The target is a GRAM domain-containing protein from Saprospirales.

Target sequence: MDMHSLSPIFTTPASLWDGIRQLPGTLELWGQEVVFRFANFKDSHLDLVIPISEIEIAEEYLVFDLARNGLRIESKGGRYDLFVLEDVPRFKHALAKELARLDSKS

Starting nanobody, numbered sequentially along its chain: QVQLVETGGGLVQAGGSLRLSCATSGFTLEDYAVGWYRQAPGKERELVASIPVIDLINYADSVKGRFTISRDNAKNTISLEMNSLKPDDTAVYYCNILDFHGRGVDNWGQGTQVTVSS

This is the structural model for those sequences.
Amino acid sequence: MDMHSLSPIFTTPASLWDGIRQLPGTLELWGQEVVFRFANFKDSHLDLVIPISEIEIAEEYLVFDLARNGLRIESKGGRYDLFVLEDVPRFKHALAKELARLDSKS
Amino acid sequence: QVQLVETGGGLVQAGGSLRLSCATSGFTLEDYAVGWYRQAPGKERELVASIPVIDLINYADSVKGRFTISRDNAKNTISLEMNSLKPDDTAVYYCNILDFHGRGVDNWGQGTQVTVSS
Repeated sequence: MDMHSLSPIFTTPASLWDGIRQLPGTLELWGQEVVFRFANFKDSHLDLVIPISEIEIAEEYLVFDLARNGLRIESKGGRYDLFVLEDVPRFKHALAKELARLDSKS
Repeated sequence: QVQLVETGGGLVQAGGSLRLSCATSGFTLEDYAVGWYRQAPGKERELVASIPVIDLINYADSVKGRFTISRDNAKNTISLEMNSLKPDDTAVYYCNILDFHGRGVDNWGQGTQVTVSS
């Protein structure tokens, strides 16, 4: 891979809802994908990868119906992922720029 | 088996302090959002303090500045430090795991009674 694959456009501490668990990690934005890297996932080193081309909606939600720290990413096929992070508007803005860039190419 | 055991309640005069403790077992505390609820006579149970996994702590407006929630993942303990107590704080206090909507999972302990006299 060349140098443009060496770091994400944006990265932030985050957690991912898995049923009633909040799995800690980091949420990263890359040029063609969003990646959640699990902090404590020992056995597989599997990250959650969401191709930007599959994202239908990225919207804020209220964590515990109270806190403005929720990011919901809906993907084709009815899948959605629920993240908790400190600065949701900043991540959402960065993602929206990448979505617009990819849509202008198609 | 998930267990949550509340202790530390009691009778205290208004303006006083109490520290509640919640012993947890049967789950990995650090992977869960947790909080304290209270239920006063004739009222519904309400969330008073919460800690998600990435420590974005929240308090109900009625307790903000007076209550402090903390957790010690190594000791499997959740705590609620209550200062400047008021008669309106009289309730049974419960700890629990929070779901996405801030509702406690259906595994409530016995709770611990806090009674604040004027």

All structures and effects on binding described here are computed, not measured, and reflect how a structure prediction model judges the interface.

What happens with threonine in place of Val105, in the binder's CDR3 loop?

Result: The mutation is predicted to improve binding, and this variant becomes the running best. Both side chains rest against the target's Ile20. Threonine keeps valine's branched shape but trades a methyl group for a hydroxyl, and the unchanged contact does not explain the gain.

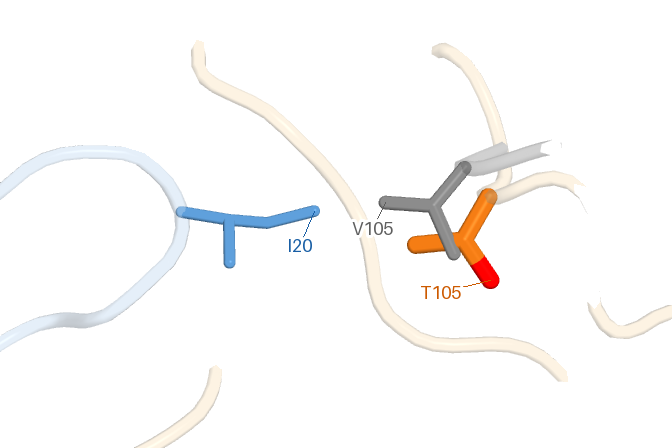
Threonine (orange) in place of Val105 (gray), with the target's Ile20 (blue). Here and below, any dashes link polar atoms that lie close in one sampled model; the text goes by what most predictions agree on, which may be fewer bonds.

How does the binder fare with phenylalanine in place of Leu98, also in CDR3?

Result: It ranks far worse, so leucine stays. Leucine lies against the target's Phe64, whereas the new ring only grazes target residues Trp17 and Ile20. The binder also loses the backbone hydrogen bond from Phe100 to target Phe64 and the hydrogen bond from His101 to target Asp65. The bulkier ring probably unseats the loop.

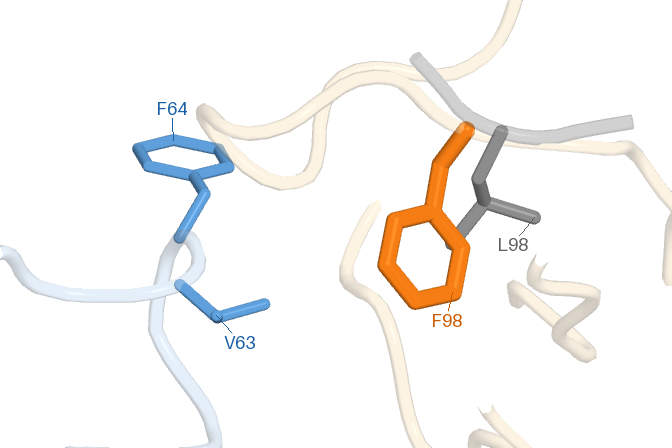
Phenylalanine in place of Leu98, with the target's Val63 and Phe64.

What does aspartate in place of Tyr32 do in the binder's CDR1?

Result: It is predicted to weaken binding greatly and is dropped. Tyrosine covers the target's Ile20 and Arg21, while aspartate finds no stable partner. Hydrogen bonds from the backbones of binder Asp31 and Val53 to target Gln22 disappear too. A short, charged side chain seems a poor substitute for the broad ring, even with an arginine nearby.

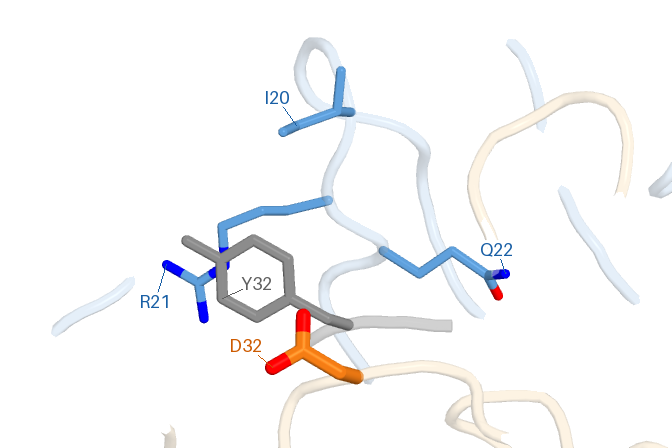
Aspartate in place of Tyr32, with the target's Ile20, Arg21 and Gln22.

What if the binder's CDR3 has proline in place of Gly102?

Result: The variant ranks worse, and glycine is kept. Glycine only brushes the target's Phe64, and proline presses against it. However, Phe64 loses its contact with binder Pro52 and its backbone hydrogen bond with binder Phe100. Proline restricts the backbone and may prevent the loop shape that this bond needs.

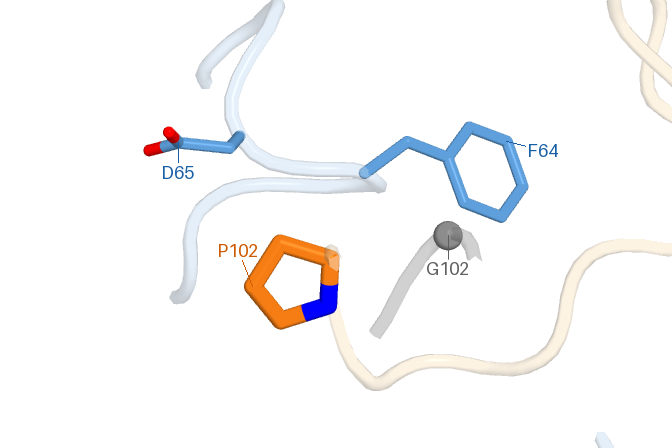
Proline in place of Gly102, with the target's Phe64 and Asp65.

In the binder's CDR2, what is the effect of serine in place of Ile54?

Result: Predicted binding is much weaker, so the running best stands. Isoleucine nestles against the target's Ala14 and Val84, but serine merely skims target Gln22. A small polar side chain probably leaves this nonpolar patch uncovered, and new contacts from binder Leu47 and Asn58 do not compensate.

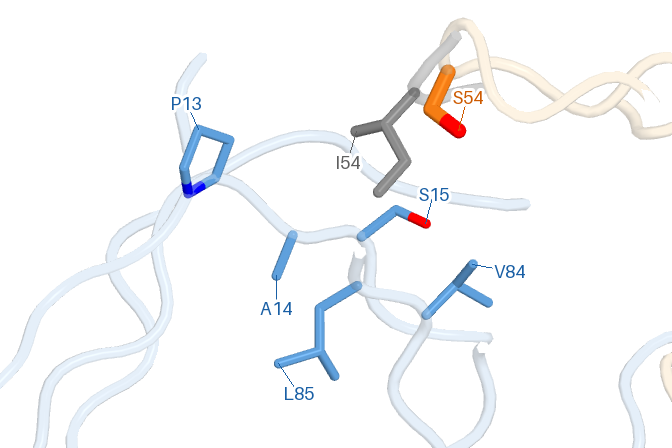
Serine in place of Ile54, with the target's Pro13, Ala14, Ser15, Val84 and Leu85.

What comes of valine in place of Phe100, in the binder's CDR3?

Result: This mutation is predicted to strengthen binding and joins Thr105 in the running best. Valine gives up the ring's contact with target Leu82, but still meets the target's Trp17 and Tyr61 and keeps the backbone hydrogen bond to its Phe64. A compact hydrophobic group may fit more easily here, though no new contact accounts for the gain.

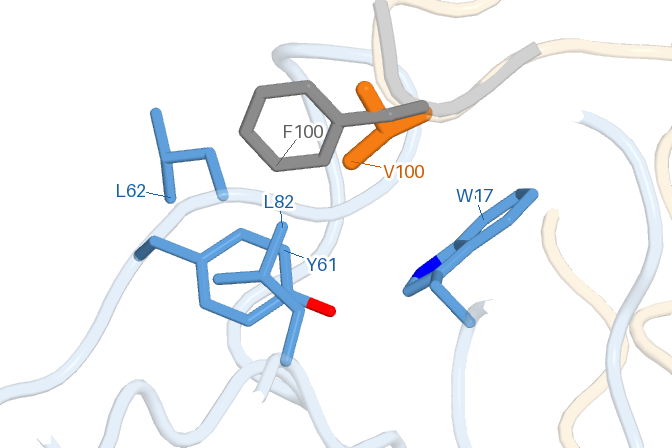
Valine in place of Phe100, with the target's Trp17, Tyr61, Leu62 and Leu82.

How does the binder respond to leucine in place of Gly102?

Result: Leucine is predicted to impair binding severely and is set aside. It reaches the target's Val63 and Phe64, where glycine has only a faint contact with Phe64. Yet binder Val100 loses its backbone hydrogen bond, and binder His101 lets go of target Asp65. Making room for the side chain appears to displace its neighbours.

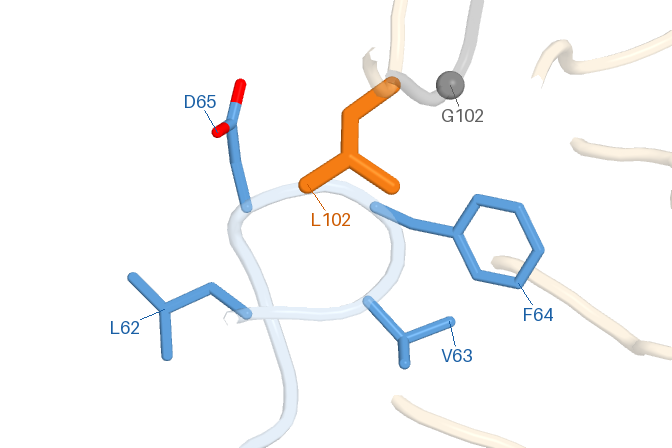
Leucine in place of Gly102, with the target's Leu62, Val63, Phe64 and Asp65.

What about glycine in place of Val100 in the same binder loop?

Result: This variant ranks far worse, and valine remains. Without a side chain, the residue hardly reaches the target's Trp17 and Tyr61, and its backbone hydrogen bond to target Phe64 is gone. Binder His101 also parts from target Asp65. Valine likely both fills space against the aromatic rings and steadies the backbone.

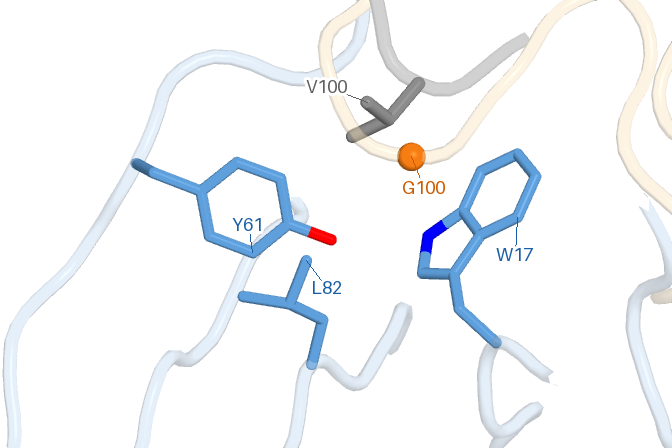
Glycine in place of Val100, with the target's Trp17, Tyr61 and Leu82.

What follows from asparagine in place of Pro52, in the binder's CDR2?

Result: The mutation is predicted to be helpful and is carried forward with Val100 and Thr105. Proline leans on the target's Phe64, whereas asparagine forms hydrogen bonds with its Ser15 and Gln22. The binder's framework residue Leu47 now meets Phe64, and binder Ile54 shifts from target Val84 to Pro13 and Pro24. The new polar pairing may outweigh the losses, which include the hydrogen bond from binder Val53 to Gln22.

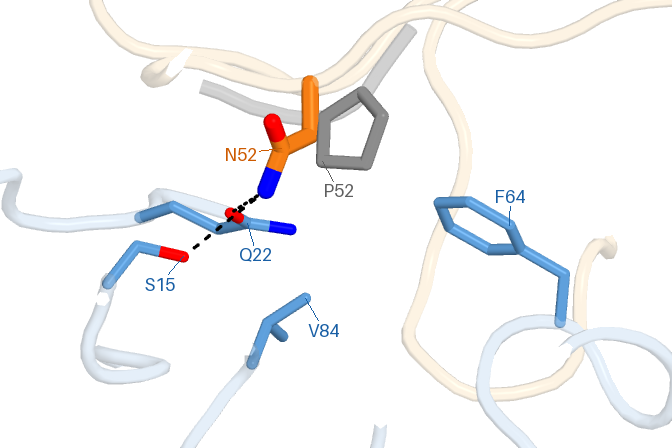
Asparagine in place of Pro52, with the target's Ser15, Gln22, Phe64 and Val84.

How does serine in place of Glu30, in the binder's CDR1, compare?

Result: It ranks about the same, and the running best keeps glutamate. Neither side chain has a lasting contact with the target, which probably explains why removing the charge matters so little.

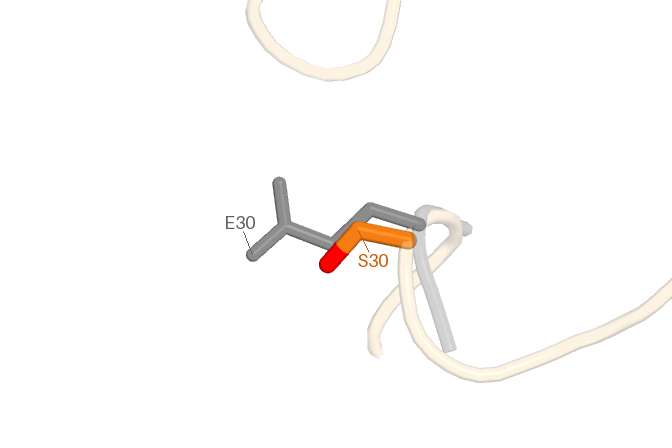
Serine in place of Glu30, with no target residue close enough to be drawn.

What happens when the binder carries glutamate in place of Tyr32?

Result: The mutation is predicted to be very harmful, so tyrosine stays. Of tyrosine's two target partners, glutamate loses Ile20 and scarcely reaches Arg21. Binder Asp31 loses its backbone hydrogen bond to target Gln22, and binder Ile97 and Asp99 come away from Ile20. Both acidic replacements fare badly, suggesting that the ring helps seat CDR1 and CDR3 together.

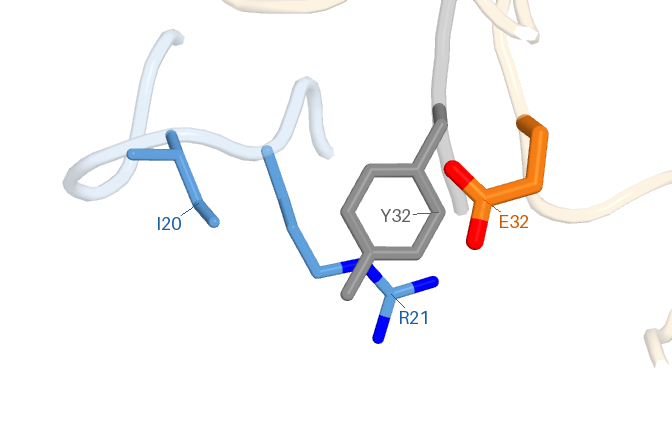
Glutamate in place of Tyr32, with the target's Ile20 and Arg21.

Next door in the binder, what does glutamine in place of Asp31 do?

Result: It is predicted to be harmless but brings no gain, and is not adopted. Either residue lies against the target's Arg21 and makes a backbone-to-backbone hydrogen bond with its Gln22. That bond uses no side-chain atoms, which may explain the tolerance.

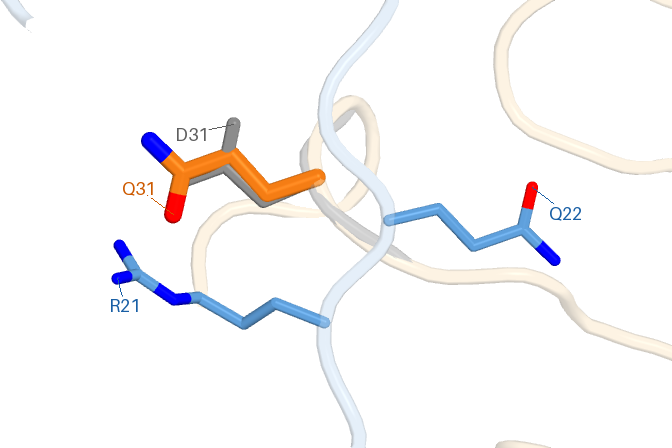
Glutamine in place of Asp31, with the target's Arg21 and Gln22.

Where does a binder with aspartate in place of Gly102 rank?

Result: It ranks worse than the running best, which keeps glycine. Aspartate contacts the target's Phe64 and Asp65 and forms a hydrogen bond with the Asp65 backbone, but brings two negative charges close together. Binder Val100 and His101 lose their hydrogen bonds to the target. Repulsion may contribute, although uncharged replacements also break the backbone bond at position 100.

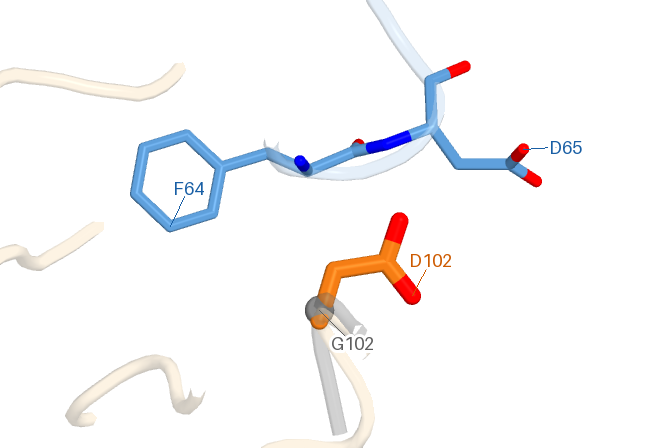
Aspartate in place of Gly102, with the target's Phe64 and Asp65.

What is the effect of arginine in place of His101, in the binder's CDR3?

Result: Predicted binding is essentially unchanged, and histidine is retained. Both residues sit against the target's Asp65, histidine with a hydrogen bond and arginine with a salt bridge. Either seems an adequate partner, perhaps because the cost of taking charged groups out of water offsets their attraction.

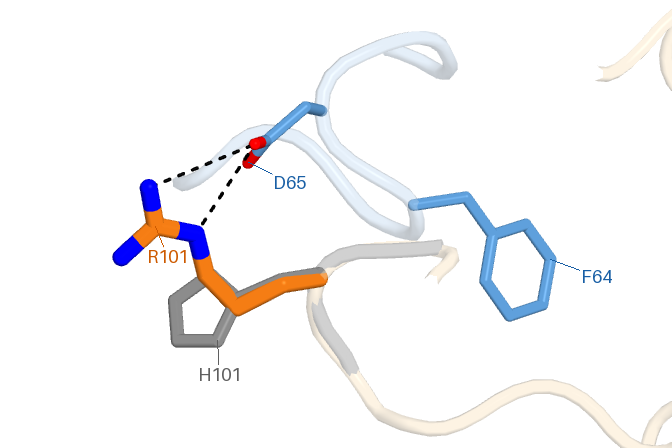
Arginine in place of His101, with the target's Phe64 and Asp65.

How does the binder do with phenylalanine in place of Thr105?

Result: The variant ranks about level with the running best, so threonine stays. In the running best, threonine only just touches the target's Ile20. The ring makes fuller contact, but binder Ile97 and Asp99 lose theirs with the same residue, so the changes may cancel.

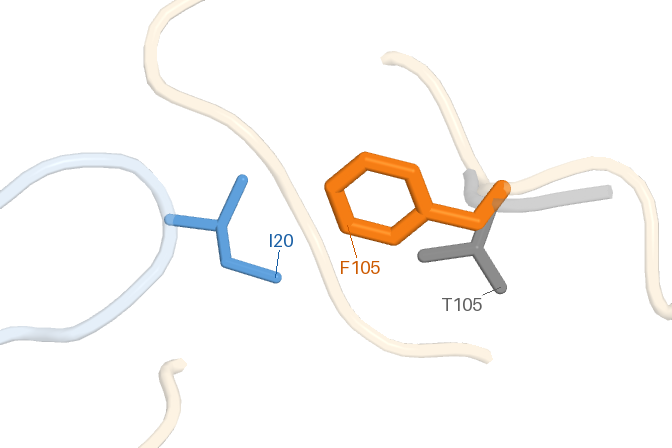
Phenylalanine in place of Thr105, with the target's Ile20.

What if the binder has valine in place of Gly102?

Result: Valine is predicted to weaken binding and is discarded. It makes no steady target contact, lacking even glycine's light touch on Phe64. The backbone hydrogen bond between binder residue 100 and target Phe64 is lost, as with proline, leucine and aspartate. This shared loss suggests that the loop relies on glycine's small size or backbone freedom.

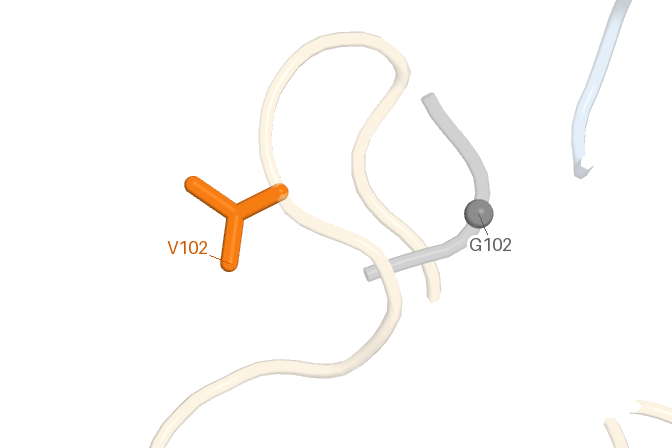
Valine in place of Gly102, with the old binder laid onto the new pose and no target residue close enough to be drawn.

What does isoleucine in place of Thr105 do for the binder?

Result: The mutation is predicted to be neutral, leaving the running best as it is. Isoleucine meets the target's Ile20 more fully than threonine does, while binder Asp99 loses its contact there. As with phenylalanine, one contact seems to be traded for another.

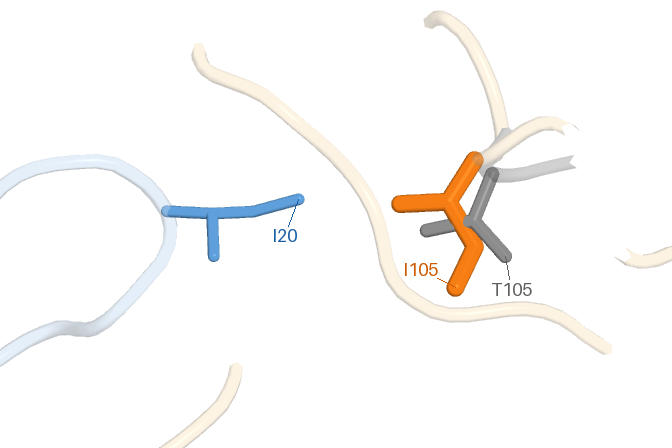
Isoleucine in place of Thr105, with the target's Ile20.

What comes of tryptophan in place of Val100 in the binder?

Result: It is predicted to impair binding, and valine is kept. Tryptophan preserves the contacts with target Trp17 and Tyr61 and the backbone hydrogen bond to target Phe64. It also reaches target Leu82, while binder Asp99 slips off target Ile20. Phenylalanine reaches Leu82 too and likewise ranks below valine, so large rings may crowd this site.

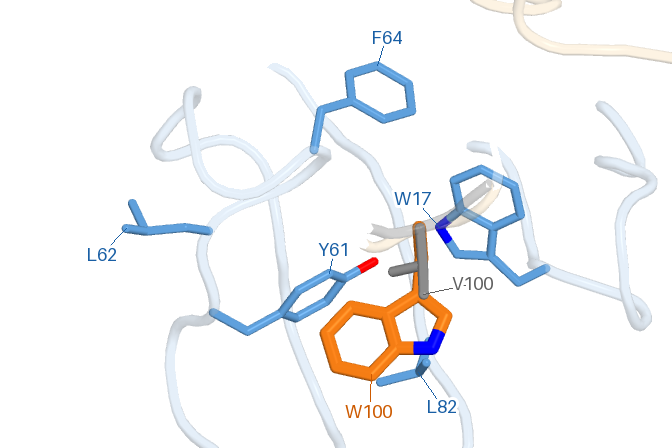
Tryptophan in place of Val100, with the target's Trp17, Tyr61, Leu62, Phe64 and Leu82.

The best design overall carries asparagine in place of Pro52, valine in place of Phe100 and threonine in place of Val105. It ranks far better than the starting nanobody, and its interface is predicted with confidence.

Final sequence: QVQLVETGGGLVQAGGSLRLSCATSGFTLEDYAVGWYRQAPGKERELVASINVIDLINYADSVKGRFTISRDNAKNTISLEMNSLKPDDTAVYYCNILDVHGRGTDNWGQGTQVTVSS

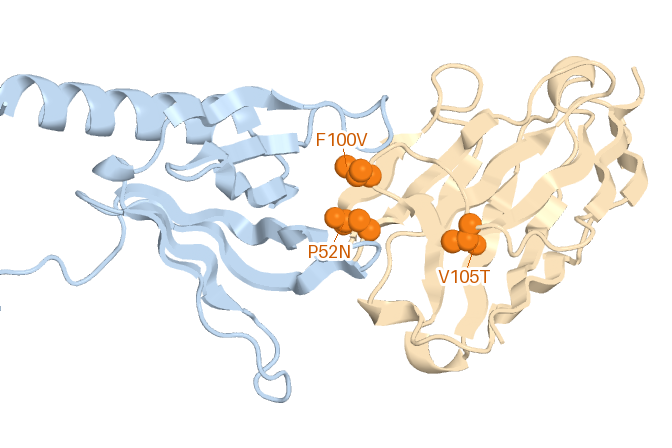
The whole final complex, with the target in pale blue, the binder in pale orange and the side chains that differ from the start as orange spheres.

The predictions favor a binder that surrounds the target's Phe64, here with Ala33, Leu47, Ser50 and Leu98, and pairs with its backbone through residue 100. In CDR3, that means leucine over phenylalanine at 98, a compact hydrophobic valine at 100 against target Trp17 and Tyr61, and glycine at 102. Histidine or arginine at 101 can partner target Asp65. At 105, threonine ranks above valine, though larger hydrophobic residues do about as well as threonine in the later design.

In the binder's other loops, the predictions favor the Tyr32 ring over target Ile20 and Arg21, a hydrogen-bonding asparagine at 52 facing target Ser15 and Gln22, and a nonpolar isoleucine at 54 against target Pro13, Ala14 and Pro24. Binder positions 30 and 31 each tolerate the uncharged replacement tried.

The changes to avoid, by these predictions, are acidic residues at 32, serine at 54, a bulky ring at 98, either glycine or a large ring at 100, and a side chain at 102. Across these variants, extra contacts never make up for losing the backbone hydrogen bond to the target's Phe64.